Edits to a minibinder against a Prochlorococcus DUF3303 domain-containing protein

The target is a DUF3303 domain-containing protein from Prochlorococcus.

Target sequence: MLFLISYKFSDANAQEKGAKMLTEWYDKGGPQNRPEGYNVKSWIFLPQHGNGYSVVNTDSLETIWRQWRPWRELMEITIEPCADLDETVALYR

Starting binder sequence: SSRADARRNVRALLEVIAEANRRADDSNWFRVFFELVERNRGRFSPEFVESMRRLLEAFGADDLSPAANRSFRKTIESVAAYGAFLLKAADS

Folding the sequences together gives this model.
Amino acid sequence: MLFLISYKFSDANAQEKGAKMLTEWYDKGGPQNRPEGYNVKSWIFLPQHGNGYSVVNTDSLETIWRQWRPWRELMEITIEPCADLDETVALYR
Amino acid sequence: SSRADARRNVRALLEVIAEANRRADDSNWFRVFFELVERNRGRFSPEFVESMRRLLEAFGADDLSPAANRSFRKTIESVAAYGAFLLKAADS
């Protein structure tokens, strides 16, 4: 199932802390160490607004929350099921 | 069978959300929601109840800030609304 993860840092200080955590995670091989069944389709960030989006394919909200839990104190996180273009067309046929 | 389970789960989930919205506010929506799921566990499939218990465990926290409660409520409402949409599409 496809999910849209929307996140927004609480403030500029939280965003700076989050950037440090992200850099450390990346340098330790974070993208290569994702759990099985957690497939990131896209991830974008809007530094001018302090918010971002990730589209992931996974079977459960639990898996998503376990990945984002370390960030919880720095940001608000909303997770929503969604459909890509092919899935959207299938829903309306 | 599995479609009947999906219909049952979505219907019960929408009703639990409506009750949580009546009883809770931004300070406690998360806790009230999971209490209502457990109180109504007989209205869900066993797999659904287990998935909700795992979700609660994944949070690792007893309380959420008002902003986090609102974000969690939005997440659950979106999941239920998407499930309802899928059932409507399947019936047509």
């Amino acid at each position: 199932m496809l999910f849209l993860i929307s996140y927004k840092f609480s403030d500029a200080n939280a965003q700076e802390k989050g950037a440090k955590m992200l850099t450390e995670w990346y340098d330790k091989g974070g993208p290569q160490n994702r759990p099985e069944g957690y497939n990131v389709k896209s991830w974008i960030f809007l530094p001018q607004h302090g918010n971002g989006y990730s589209v992931v394919n996974t079977d459960s909200l639990e898996t998503i929350w376990r990945q984002w839990r370390p960030w919880r104190e720095l940001m608000e996180i909303t997770i929503e099921p969604c459909a890509d273009l092919d899935e959207t067309v299938a829903l309306y046929r | 069978s599995s479609r009947a389970d999906a219909r049952r789960n979505v219907r019960a989930l929408l009703e639990v959300i409506a009750e949580a919205n009546r009883r809770a506010d931004d300070s406690n929506w998360f806790r009230v929601f999971f209490e209502l799921v457990e109180r109504n566990r007989g209205r869900f499939s066993p797999e659904f109840v287990e998935s909700m218990r795992r979700l609660l465990e994944a949070f690792g926290a007893d309380d959420l800030s008002p902003a986090a409660n609102r974000s969690f409520r939005k997440t659950i409402e979106s999941v239920a609304a998407y499930g309802a949409f899928l059932l409507k599409a399947a019936d047509s």

All structures here are computed models, and every effect on binding is a prediction that no experiment has tested.

The first mutant carries L55V, in binder helix 3, where leucine rests against target L61 and W65. It ranks worse than the parent sequence, the best design so far, which is therefore retained. Valine still touches L61 but loses W65, probably because it is too short to span this hydrophobic patch.

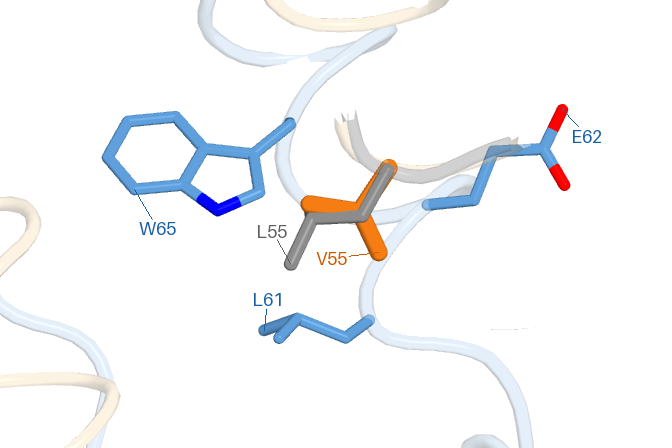
Binder edit L55V near target L61, E62 and W65, with the old side chain gray, the new one orange and target residues blue. Throughout, dashed lines are the polar contacts of just the one model drawn; the discussion ignores those that don't recur across predictions.

In A58L+F85N, the original helix 3 alanine touches target R66 and forms a backbone hydrogen bond with R69, while the helix 4 phenylalanine lies against target L91 and Y92. The predicted effect is negative. Leucine adds contact with target E62, but the small, polar asparagine makes no lasting contact. Either crowding at 58 or lost hydrophobic packing at 85 could be responsible.

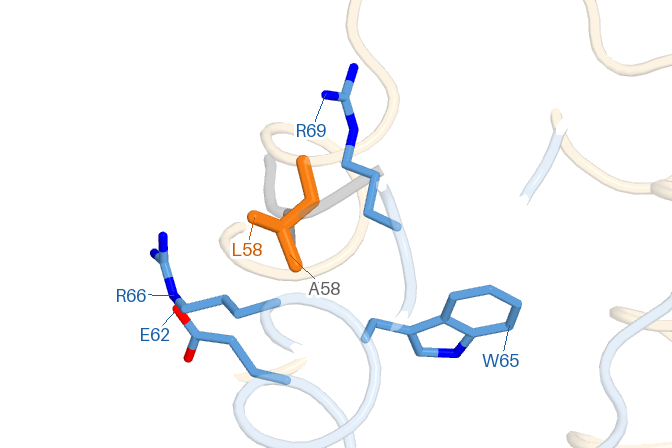
A58L beside target E62, W65, R66 and R69.

V79A+F85Y alters two helix 4 residues, the valine against target P81 and the phenylalanine against target L91 and Y92. The pair is expected to hurt. Tyrosine keeps both partners and adds a hydrogen bond to Y92, whereas alanine only grazes P81. Thinner packing on the proline may outweigh the new bond.

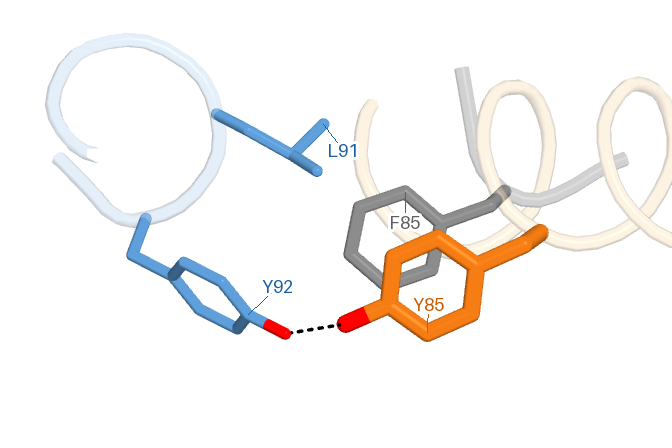
F85Y with target L91 and Y92.

A58Q+L86M replaces the alanine beside target R66 and R69 and a helix 4 leucine that contacts target L91. This mutant ranks worse. Methionine retains L91, and glutamine reaches target E62 and W65, hydrogen-bonding to the former. However, binder F59 and Y82 lose hydrogen bonds to the target, so the added reach may disturb the fit elsewhere.

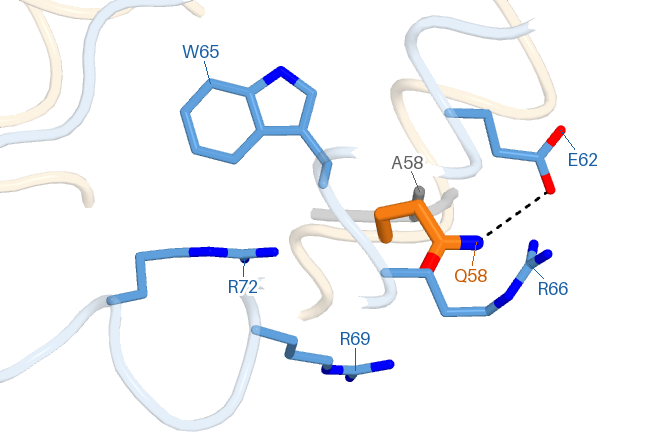
A58Q among target E62, W65, R66, R69 and R72.

D62E lengthens an acidic residue in the binder loop between helices 3 and 4, where aspartate has no stable target contact. The edit is predicted to be harmless but brings no gain and is not kept. Glutamate preserves the charge and likewise finds no partner.

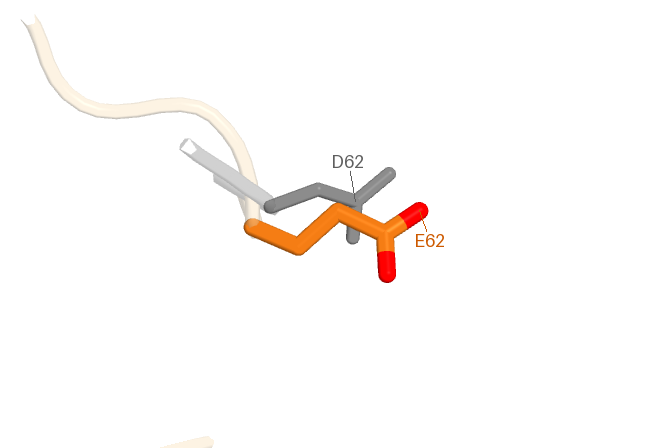
D62E, with no target residue near enough to be drawn.

Y82D replaces a helix 4 tyrosine that lies on target P81 and C82 and hydrogen-bonds to the C82 backbone. It is predicted to diminish binding severely. Aspartate retains only P81, and binder S78 loses its hydrogen bond to target E80. The likely cost is the exchange of a broad aromatic surface for a small charged group on a largely nonpolar patch.

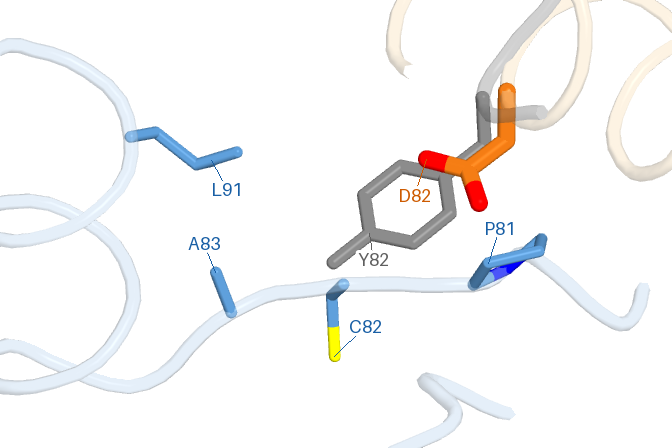
Y82D near target P81, C82, A83 and L91.

T75S removes a methyl group from a helix 4 threonine that touches target I79 and hydrogen-bonds to its backbone. The mutant ranks better and becomes the parent sequence. Serine contacts target L61, W65 and I79 and now hydrogen-bonds to W65, while binder S65 gains a bond to target E73. The smaller side chain may let the helix settle closer while still offering a hydroxyl.

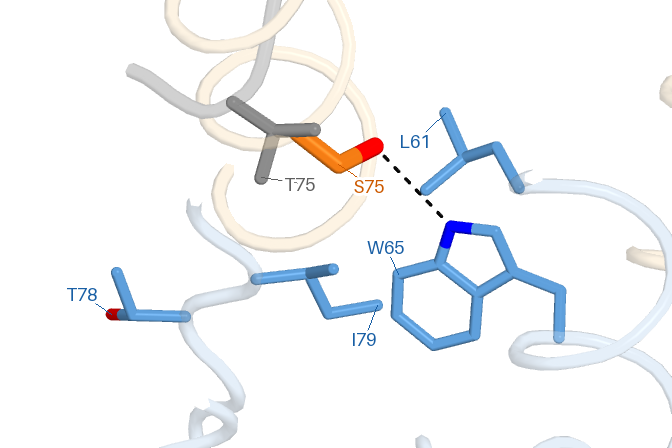
T75S with target L61, W65, T78 and I79.

D63K+L64D changes two binder loop residues: the aspartate has no persistent partner, and the leucine brushes target R72 and E73. The combination is predicted to be harmful. Neither new residue engages the target, and hydrogen bonds from binder F59 to target R72 and binder S65 to target E73 disappear. The altered charges may shift the loop.

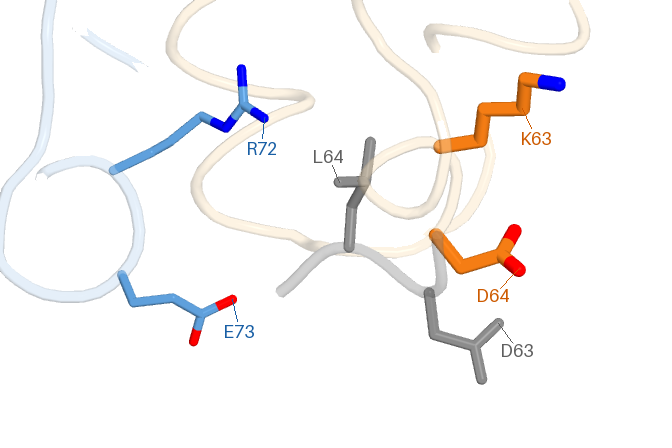
D63K+L64D near target R72 and E73.

A67R, early in helix 4, replaces an alanine that has no consistent target contact in the current parent sequence. The edit is expected to help and is carried forward. Arginine hydrogen-bonds to the backbone of target E73 and lies along M75 and E76. Its length and positive charge plausibly suit this acidic stretch.

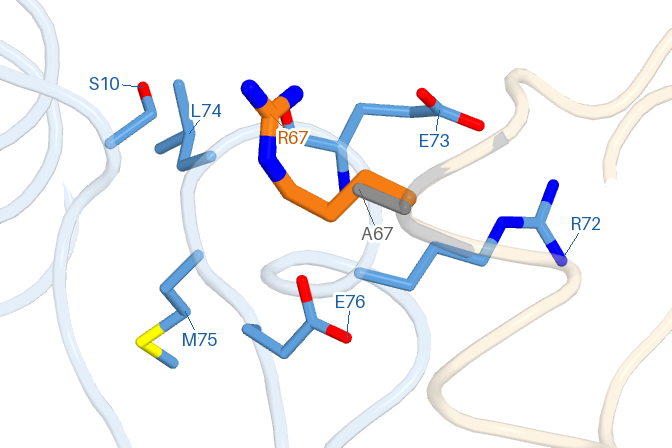
A67R near target S10, E73, M75 and E76.

In F59L+L64Y, the original helix 3 phenylalanine contacts target W65 and R72 and bonds to R72 through its backbone, while the loop leucine skims target R72 and E73. The predicted effect is negative. L59 gives up packing against R72, which Y64 now touches and hydrogen-bonds to, and binder S65 loses its bonds to target E73. Loop rearrangement is a possible cause, though neither edit can be singled out.

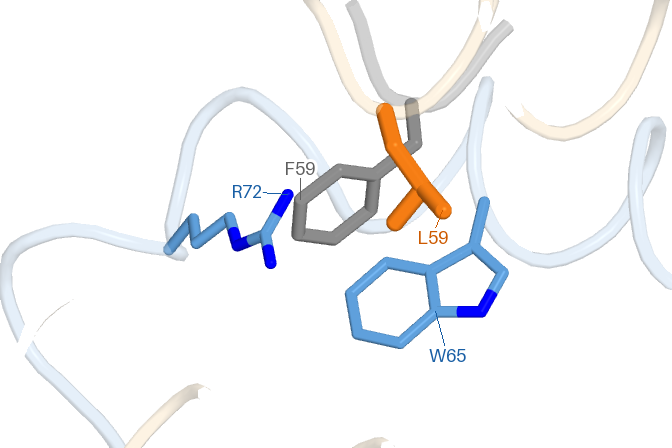
F59L with target W65 and R72.

G60N adds a side chain to a loop glycine whose backbone hydrogen-bonds to target R72. The mutant ranks worse. Asparagine loses that bond and makes only glancing contact with target R69 and R72. The turn may depend on a backbone shape that glycine adopts most easily.

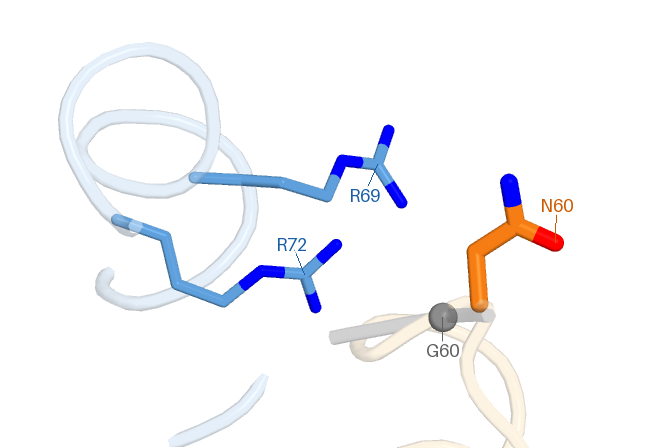
G60N beside target R69 and R72.

F59Q puts a polar residue in place of the ring that contacts target W65 and R72. It is predicted to diminish binding. Glutamine keeps W65 and the backbone bond to R72, and trades packing on R72 for another hydrogen bond. An amide is probably a poorer neighbor for the tryptophan than a hydrophobic group.

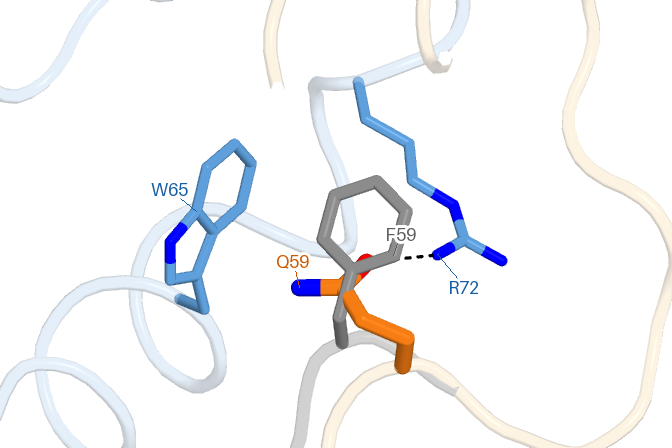
F59Q next to target W65 and R72.

F59V replaces the same phenylalanine, against target W65 and R72, with a small hydrophobic residue. The ranking is essentially unchanged, and the parent sequence keeps F59. Valine retains W65 and the backbone bond but no longer packs against R72. Nonpolar contact with W65 thus seems to matter more than the ring itself.

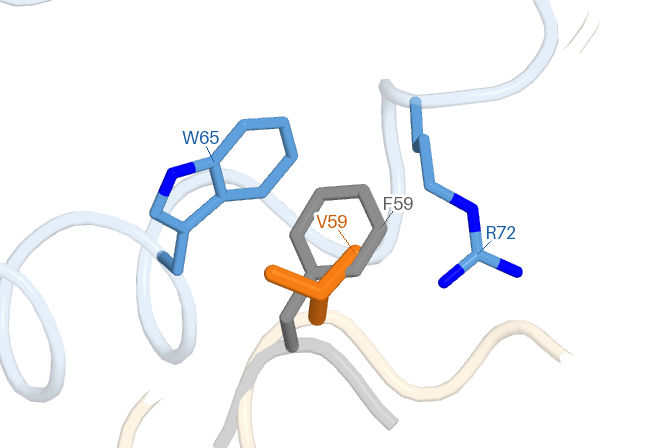
F59V next to target W65 and R72.

A68G+R70Y alters helix 4, where the alanine touches target R72 and the arginine forms a salt bridge with target E76. The pair is expected to hurt. Neither replacement holds a target contact. Losing the charge pair is a plausible cost, and glycine may also loosen the helix.

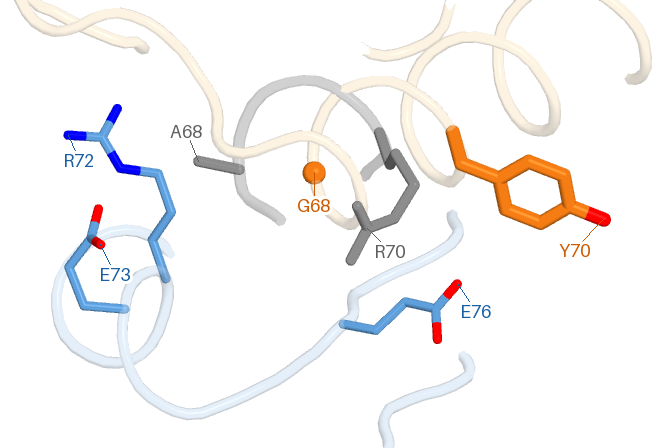
A68G+R70Y near target R72, E73 and E76.

A58W+G60D replaces the alanine against target E62 and R66 and the glycine bonded to target R72. This mutant ranks far worse. Tryptophan keeps both partners and adds a backbone bond to target R69, which aspartate only brushes, while binder positions 59 and 60 both lose their backbone bonds to R72. Bulk at 58 and loss of glycine may each distort the turn.

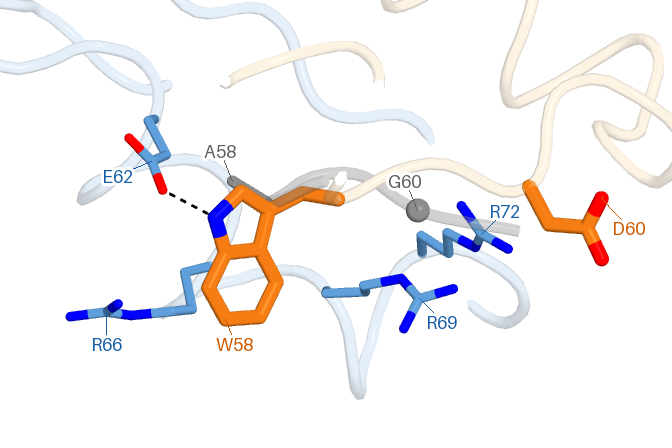
A58W+G60D among target E62, R66, R69 and R72.

E57D+D62E changes a helix 3 glutamate whose backbone bonds to target R69 and the loop aspartate that lacks a partner. The pair is predicted to boost binding, and both edits enter the parent sequence. D57 keeps the backbone bond and adds a salt bridge with target R66, whereas binder E62 only grazes target R72. Since D62E alone was neutral in an earlier background, the new salt bridge is the likelier source of the gain.

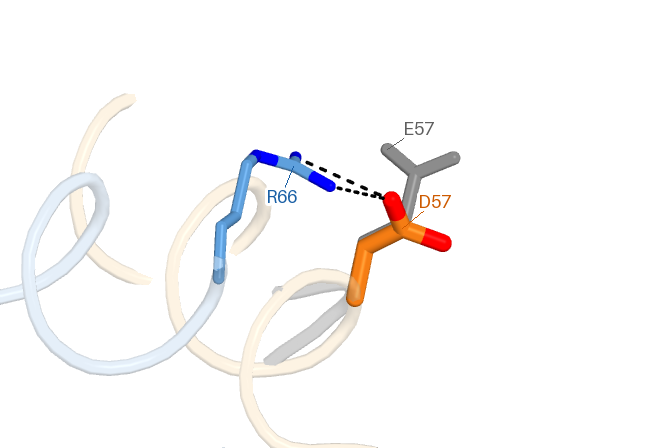
E57D with target R66.

L55V+F59V shrinks two helix 3 residues, the leucine on target L61 and W65 and the phenylalanine on target W65 and R72. The predicted effect is strongly negative. V55 loses W65, V59 loses packing on R72, and the salt bridge from binder R54 to target E62 disappears. The earlier single edits point mainly to L55V, though trimming both neighbors of W65 may compound the loss.

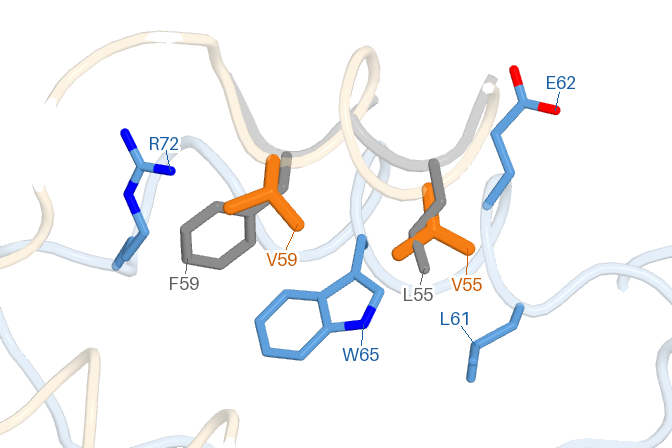
L55V+F59V around target L61, E62, W65 and R72.

A58L, now on its own, enlarges the alanine that touches target E62 and R66. It is predicted to be very harmful. Leucine contacts target W65, R66 and R69, but binder D57 loses its salt bridge and backbone bond, and binder F59 loses its bond to target R72. As with the other large residues tried here, the bulk appears to displace useful neighboring interactions.

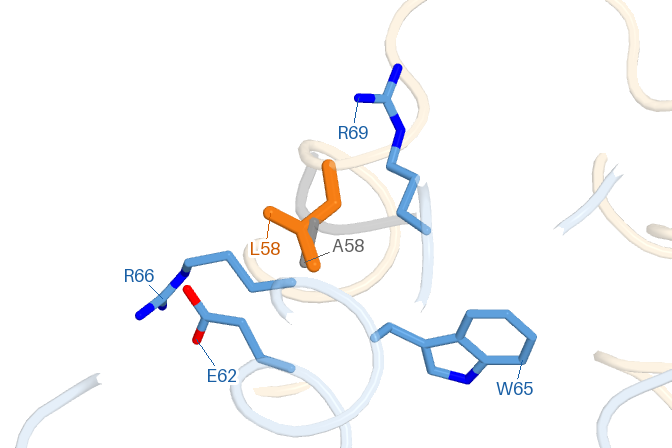
A58L among target E62, W65, R66 and R69.

The best design overall is T75S+A67R+E57D+D62E, which ranks far better than the starting binder and has a confidently predicted interface.

Final binder sequence: SSRADARRNVRALLEVIAEANRRADDSNWFRVFFELVERNRGRFSPEFVESMRRLLDAFGAEDLSPRANRSFRKSIESVAAYGAFLLKAADS

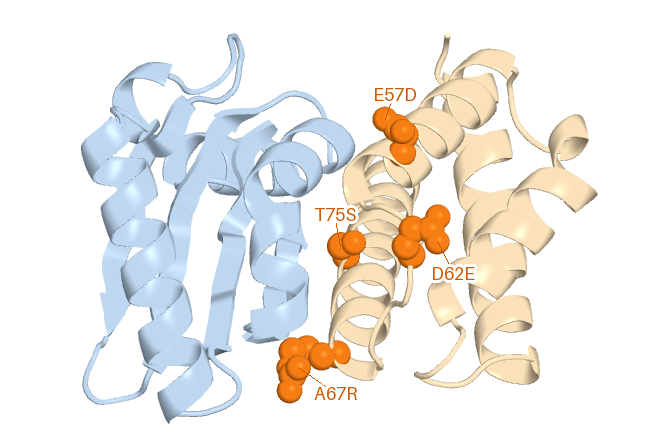
The final complex, with the target pale blue, the binder pale orange and side chains that differ from the start as orange spheres.

The predictions favor a hydrophobic center with charge-matched edges. Target L61 and W65 are best covered by a full-length leucine at binder position 55, a nonpolar residue at 59 (phenylalanine or valine) and a small serine at 75. Further along helix 4, aromatic Y82 on target P81 appears especially important, with support likely from binder V79 on P81 and binder F85 on target L91. At the edges, the models favor binder D57 opposite target R66, and binder R67 and R70 along the acidic stretch of target E73 and E76.

They also favor keeping binder A58 small and G60 as glycine, which preserves the backbone bonds to target R69 and R72. Changes to avoid are bulk at 58, a shorter side chain at 55, a polar one at 59 and a small acidic one at 82. An added contact or hydrogen bond is not in itself a predicted gain when it costs the interactions around it.